# Design review: a nanobody against CueR

The site on CueR, an HTH-type transcriptional regulator from Alphaproteobacteria, posed a problem of mixed chemistry. Its helices and loops set hydrophobic side chains among acidic and basic ones, so a binder had to cover the former without burying the latter unpaired. Every structure and binding effect described here was computed, not measured.

Target sequence: MNIGEAAKKSNLPIKTVRFYSDIGLINPKTNENSNYRIFTNQDIEKLLFVGKARKFNFSIEECRELLSLYENRTRSSSEVKKLTLKKIDEIDQKMSELNSLKKELSRVAKSCSGDQRPECPIIGFLANKEN

Starting nanobody (VHH) sequence: EVQLVESGGGVVQPGRSLRLSCAASGFSISLADMHWVRQAPGKGLEWIGNINSYGSTDYNPSLKSLVTISRDDSTNTLYLQMNSLRAEDTAIYYCAREDNPFVVDPDDDFDDDYWGKGTLVTVSS

Structure prediction before any mutation:
């Protein structure tokens, strides 16, 4: 099937399907006479798989690893779980960084009286090189 | 309205470093997955790496020690830092936006480019 049909069946934009093929994440065959890509039903299954994994913020290299495990009929579910737990940990670390920033700004804002005085801890905090 | 304009290419000596820029307009790079790819003369496209909307980077394992991707959200600009350049790094370098997989437009145009025109880097002694 052509790239347009593949995009419809995988619920992906045509540009995204082309991009995944261009970077070798999906490897459809090319028609010798036209140079158009030919997608199989297996390629559509891979596109659906990758589209979902990218939606959950798996990296390109993580998607390559997940595709390898998907294609391996003796795959270990523990390997897939390990990748997923690693992704959850990355998300938790980013959430922790944002919470720390929120707490610091809240502390500085709470210590500012908000009156007419020129002394303001918010300005001092923002001017500090170590922040 | 989406535009990506790569710059910073040129002739550079082996062993030197070079920083490429990609100016984006029509969208915010902080909300997108942004990629760098390259094409050496007579070769296919090679994926270099990406930075996702959370700021996490992912690299081609063969290039990981040589490149760094960053962005400046205030200028809406993506960067590629390349170190210890070699002759095999001679290529046209492109930045690219990964399109949102939730949007399926029936009028989607096959001719729309997902990357800019590129910037040429020539590593020559």

Numbering runs sequentially along each chain and follows no antibody scheme. Each candidate was made from, and compared with, the best design so far, called the baseline.

## 1. p.Asn52Tyr

In the binder's CDR2, Asn52 hydrogen-bonded to target Asn57. The predicted effect of p.Asn52Tyr on CueR binding was neutral, and the baseline stayed. Tyrosine lay against target Arg54 and hydrogen-bonded to it, but binder Asp33 lost its salt bridge to that arginine. Gain and loss may have cancelled.

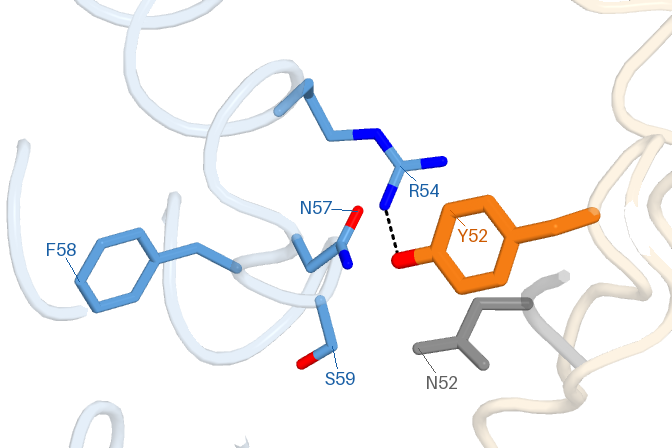
The p.Asn52Tyr change, with the old side chain gray, the new one orange, and target Arg54, Asn57, Phe58 and Ser59 blue. Each close-up shows one of several predicted models, with close polar atoms joined by dashes; a bond that most other predictions lack is treated as absent in the text.

## 2. p.Tyr54Trp

Binder Tyr54, also in CDR2, rested against target Asn57. The p.Tyr54Trp variant's predicted affinity rose above the baseline's, and the change was kept. Tryptophan retained that contact and reached target Ile91 and Lys94, suggesting that its larger ring covered additional nonpolar surface.

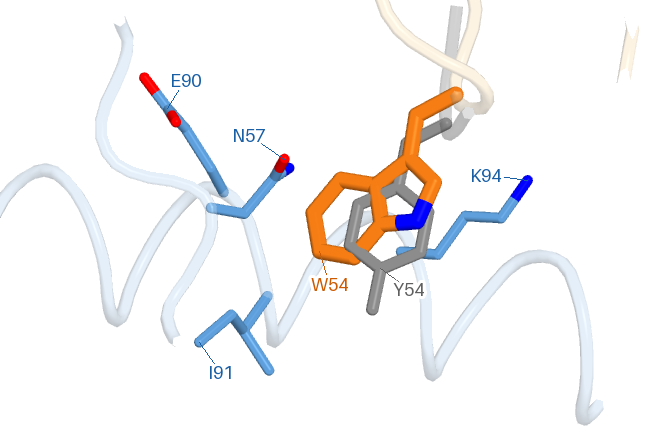
The p.Tyr54Trp change beside target Asn57, Glu90, Ile91 and Lys94.

## 3. p.Asp58Arg/p.Phe102His

The binder's CDR2 Asp58 hydrogen-bonded to target Ser59 and the backbone of Ile60 and Glu61, while its CDR3 Phe102 leaned on target Lys55. With p.Asp58Arg/p.Phe102His, modelled binding deteriorated sharply, and both changes were dropped. No reliable pose emerged. Arginine could not have accepted aspartate's hydrogen bonds, a plausible cause, although neither change was tested alone.

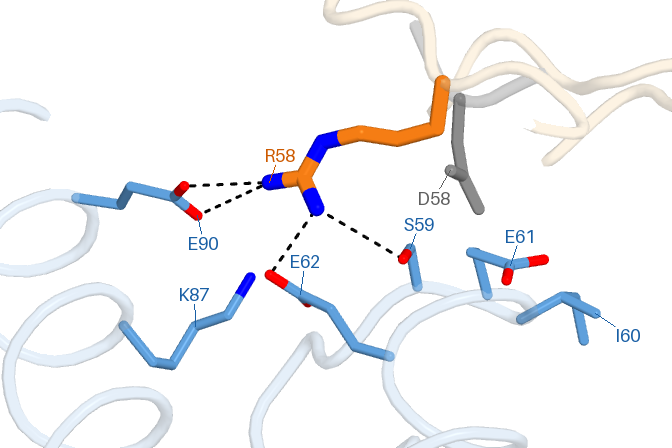
The p.Asp58Arg change, with target residues including Ser59, Ile60, Glu61 and Glu62.

## 4. p.Asn52Asp/p.Asp58Ser

This candidate replaced the binder's hydrogen-bond partners for target Asn57 (Asn52) and target Ser59 through Glu61 (Asp58). It was computed to be a much looser binder than the baseline and was set aside. Asp52 kept its hydrogen bond, but Ser58 only grazed target Ser59 and Glu61. Losing Asp58's bonds probably contributed, and a new salt bridge from binder Asp108 to target Lys15 did not compensate.

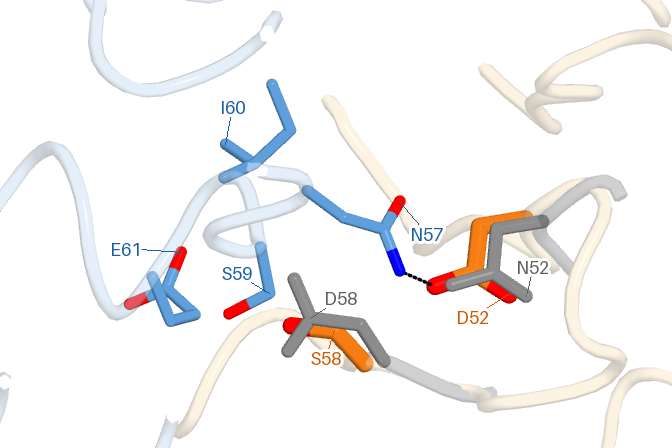
The p.Asn52Asp/p.Asp58Ser changes near target Asn57, Ser59, Ile60 and Glu61.

## 5. p.Tyr59Arg/p.Tyr114Phe

Binder Tyr59 in CDR2 brushed target Glu61, and binder Tyr114 in CDR3 lay against target Lys15 and Phe19. The prediction for p.Tyr59Arg/p.Tyr114Phe was unfavorable, so the baseline stood. Both replacements kept their predecessors' contacts, though binder Pro101 and Val104 parted from target Leu12 and Pro13, respectively. The contacts offered no clear explanation.

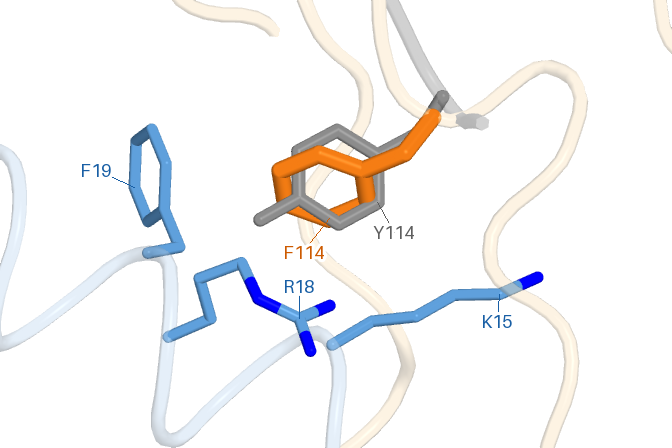
The p.Tyr114Phe change beside target Lys15, Arg18 and Phe19.

## 6. p.Phe110Asp/p.Asp111Tyr

Neither Phe110 nor Asp111 in the baseline's CDR3 touched CueR consistently. The double variant's expected affinity climbed above the baseline's, and both changes were carried forward. Tyr111 settled against target Lys15, Arg18 and Phe19 and hydrogen-bonded to Asp22, while binder Asp110 skimmed target Lys15.

A ring bearing a hydroxyl plausibly suited this patch of long side chains and a carboxylate, though the gain belonged to the pair. It came despite lost contacts with target Leu12 and Pro13, so those losses were a doubtful explanation for candidate 5.

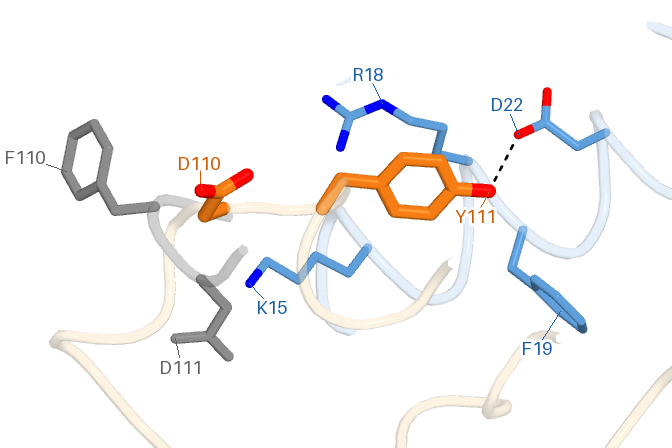
The p.Phe110Asp/p.Asp111Tyr changes near target Lys15, Arg18, Phe19 and Asp22, with the old binder overlaid on the new pose.

## 7. p.Asp58Ser

Binder Asp58, still hydrogen-bonded to target Ser59 and the adjoining backbone, was now replaced alone. With p.Asp58Ser, predicted binding weakened, and aspartate stayed. Serine made only faint contact with target Ser59. Shorter and uncharged, it apparently could not stand in for a carboxylate facing backbone amides.

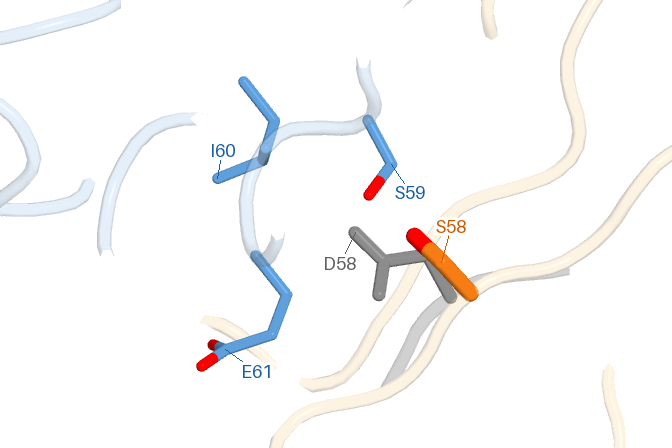
The p.Asp58Ser change beside target Ser59, Ile60 and Glu61.

## 8. p.Asn52His/p.Asp99Gln

In this baseline, binder Asn52 only brushed target Asn57, and CDR3 Asp99 lightly touched target Pro13, Lys15 and Thr16. The p.Asn52His/p.Asp99Gln candidate was modelled as a far looser binder and was discarded. Its placement on CueR was too uncertain to read contacts from, leaving the cause, and each change's share, unresolved.

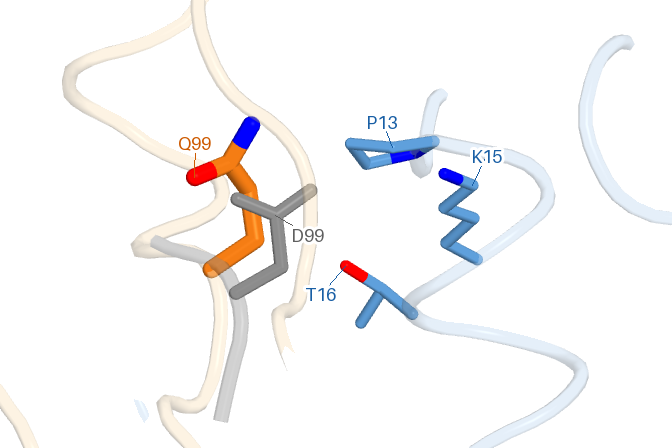
The p.Asp99Gln change near target Pro13, Lys15 and Thr16.

## 9. p.Asp99Pro

Binder Asp99, with its marginal hold on target Pro13, Lys15 and Thr16, next became proline. The computed effect on CueR binding was favorable, and the change entered the baseline. Pro99 nestled against target Lys15, Thr16 and Phe19. Its compact nonpolar ring probably fitted this surface better than a carboxylate and may also have stiffened CDR3.

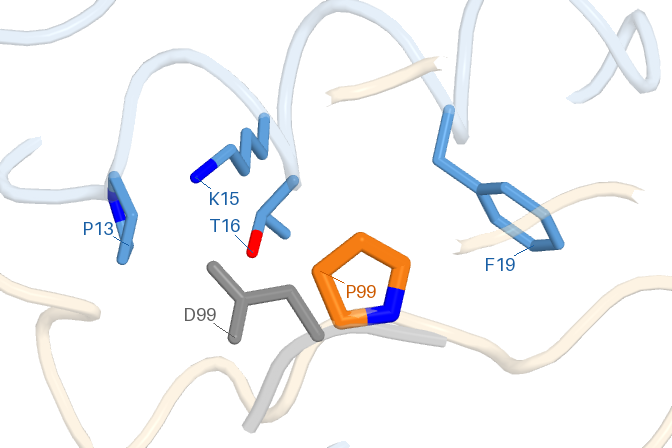
The p.Asp99Pro change with target Pro13, Lys15, Thr16 and Phe19.

## 10. p.Glu98Met

In the binder's CDR3, Glu98 contacted target Phe19 and formed a salt bridge with target Arg54. The p.Glu98Met variant's predicted affinity sank far below the baseline's, so glutamate remained. No dependable pose was found. Methionine has similar length but no charge, which pointed to the salt bridge as the important loss.

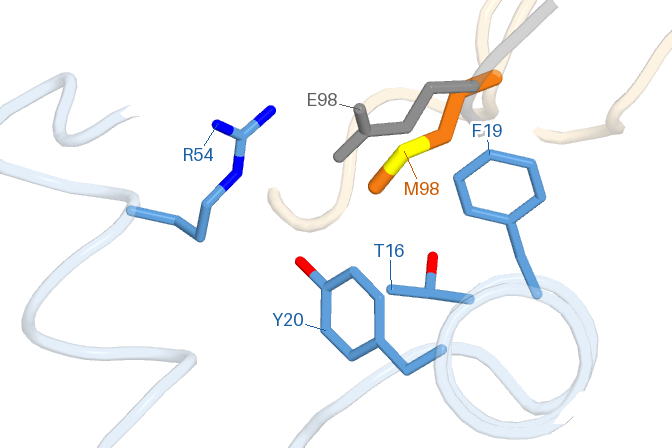
The p.Glu98Met change among target Thr16, Phe19, Tyr20 and Arg54.

## 11. p.Asn50Ser

Binder Asn50 in CDR2 made glancing contact with target Arg54 and Ile60. With p.Asn50Ser, modelled binding held steady, and the change was not adopted. Serine still grazed Ile60, and neither side chain appeared to contribute much.

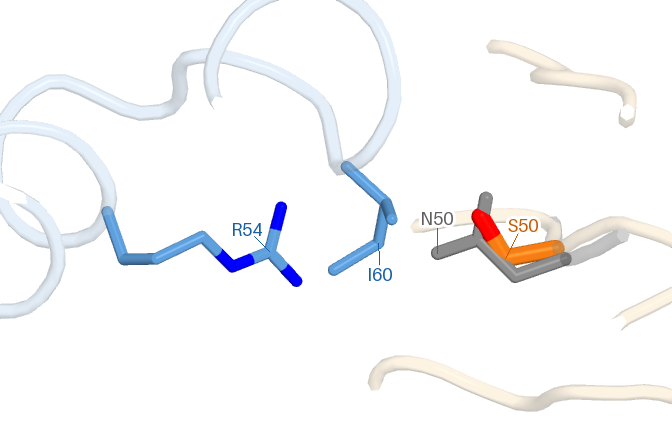
The p.Asn50Ser change near target Arg54 and Ile60.

## 12. p.Arg97Ile

Binder Arg97 in CDR3 scarcely reached target Phe19. The p.Arg97Ile candidate was predicted to bind about as tightly as the baseline, which was retained. Isoleucine's contact was equally slight, suggesting that this position's charge mattered little to the interface.

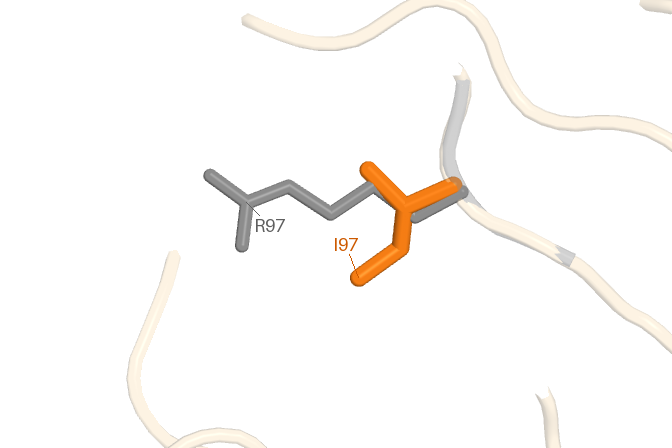
The p.Arg97Ile change, with no target residue near enough to draw.

## 13. p.Trp54Leu/p.Tyr111Asp

Binder Trp54 spanned target Asn57, Ile91 and Lys94, while binder Tyr111 covered target Lys15, Arg18, Phe19 and Asp22. The prediction for p.Trp54Leu/p.Tyr111Asp was strongly unfavorable, and both aromatics stayed. Leucine reached only Asn57, and aspartate exchanged tyrosine's packing and hydrogen bond for a salt bridge with Arg18. That charge pair seemingly could not repay the lost coverage, though the two changes' effects were not separated.

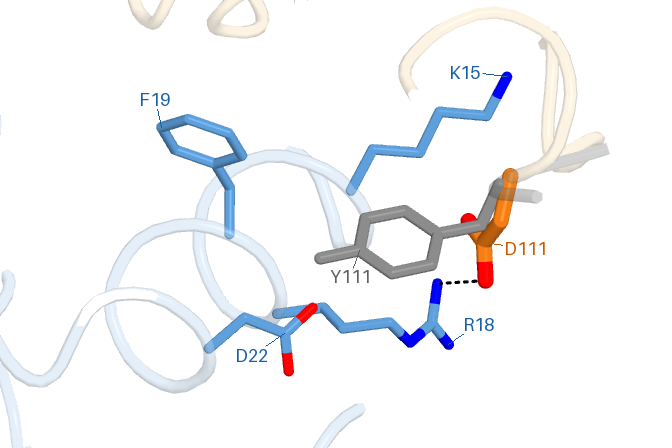
The p.Tyr111Asp change beside target Lys15, Arg18, Phe19 and Asp22.

## 14. p.His35Tyr/p.Tyr59Phe

Binder His35 in CDR1 sat against target Phe19 and Ile60, and binder Tyr59 skimmed target Glu61. The double variant's computed affinity fell below the baseline's, and neither change was kept. Both new residues preserved those contacts, and binder Glu98 and Pro99 gained hydrogen bonds. However, target Ile60 lost its contact with binder Trp47 and its backbone bond to binder Asp58. The bulkier Tyr35 may have shifted the interface, but a role for Phe59 could not be excluded.

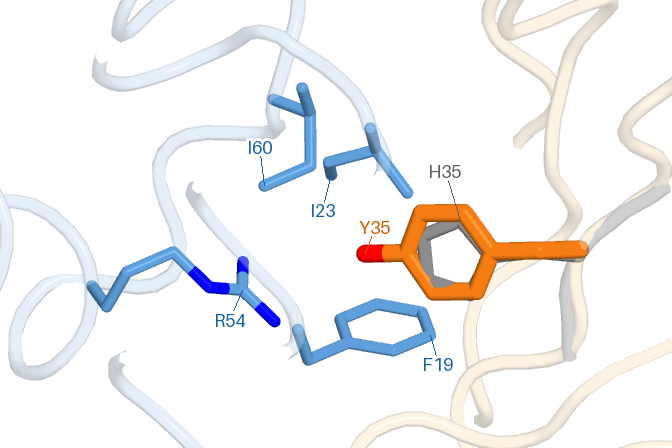
The p.His35Tyr change among target Phe19, Ile23, Arg54 and Ile60.

## 15. p.His35Val

Binder His35, touching target Phe19 and Ile60, was then replaced alone. With p.His35Val, expected binding deteriorated, and histidine was retained. Valine reached only Phe19. Binder framework residues Leu45 and Trp47 lost target Asp22 and Ile23, respectively, and binder Asp58 came near the like-charged target Glu62. The smaller side chain probably let the binder settle into a poorer fit, despite new contacts with target Arg64 and Glu61.

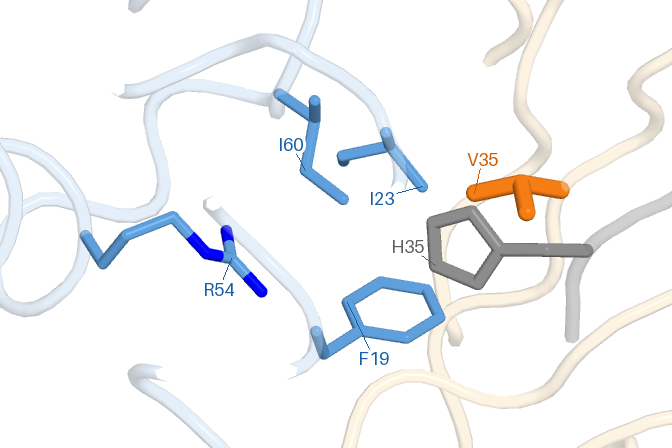
The p.His35Val change among target Phe19, Ile23, Arg54 and Ile60.

## The final design and what CueR favored

Candidate 9 was the best overall, carrying p.Tyr54Trp/p.Asp99Pro/p.Phe110Asp/p.Asp111Tyr. It was predicted to bind far better than the starting nanobody, with a confidently modelled interface.

Final sequence: EVQLVESGGGVVQPGRSLRLSCAASGFSISLADMHWVRQAPGKGLEWIGNINSWGSTDYNPSLKSLVTISRDDSTNTLYLQMNSLRAEDTAIYYCAREPNPFVVDPDDDDYDDYWGKGTLVTVSS

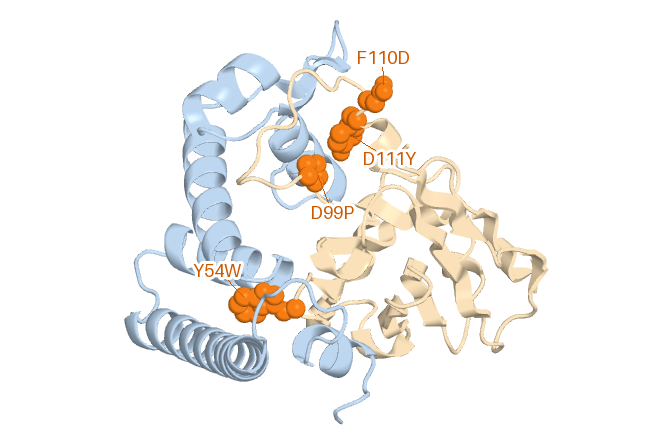
The final complex, with CueR pale blue, the binder pale orange, and side chains that differ from the start as orange spheres.

The predictions favored acidic anchors on the binder: Asp58 against target Ser59 and the following backbone, and Glu98, alongside Asp33, paired with target Arg54. Around target Phe19, they favored histidine at binder position 35, proline at 99, and tyrosine at 111, introduced together with Asp110. Binder position 54 did best with tryptophan, large enough to reach target Ile91 and Lys94. The binder's framework added packing through Leu45, Trp47, Pro61 and Trp115.

The single changes tried at binder positions 50, 52 and 97 made little predicted difference. The predictions argued against removing the carboxylate at 58 or 98, resizing His35, or giving up the aromatics at 54 and 111 together, even in exchange for a new salt bridge.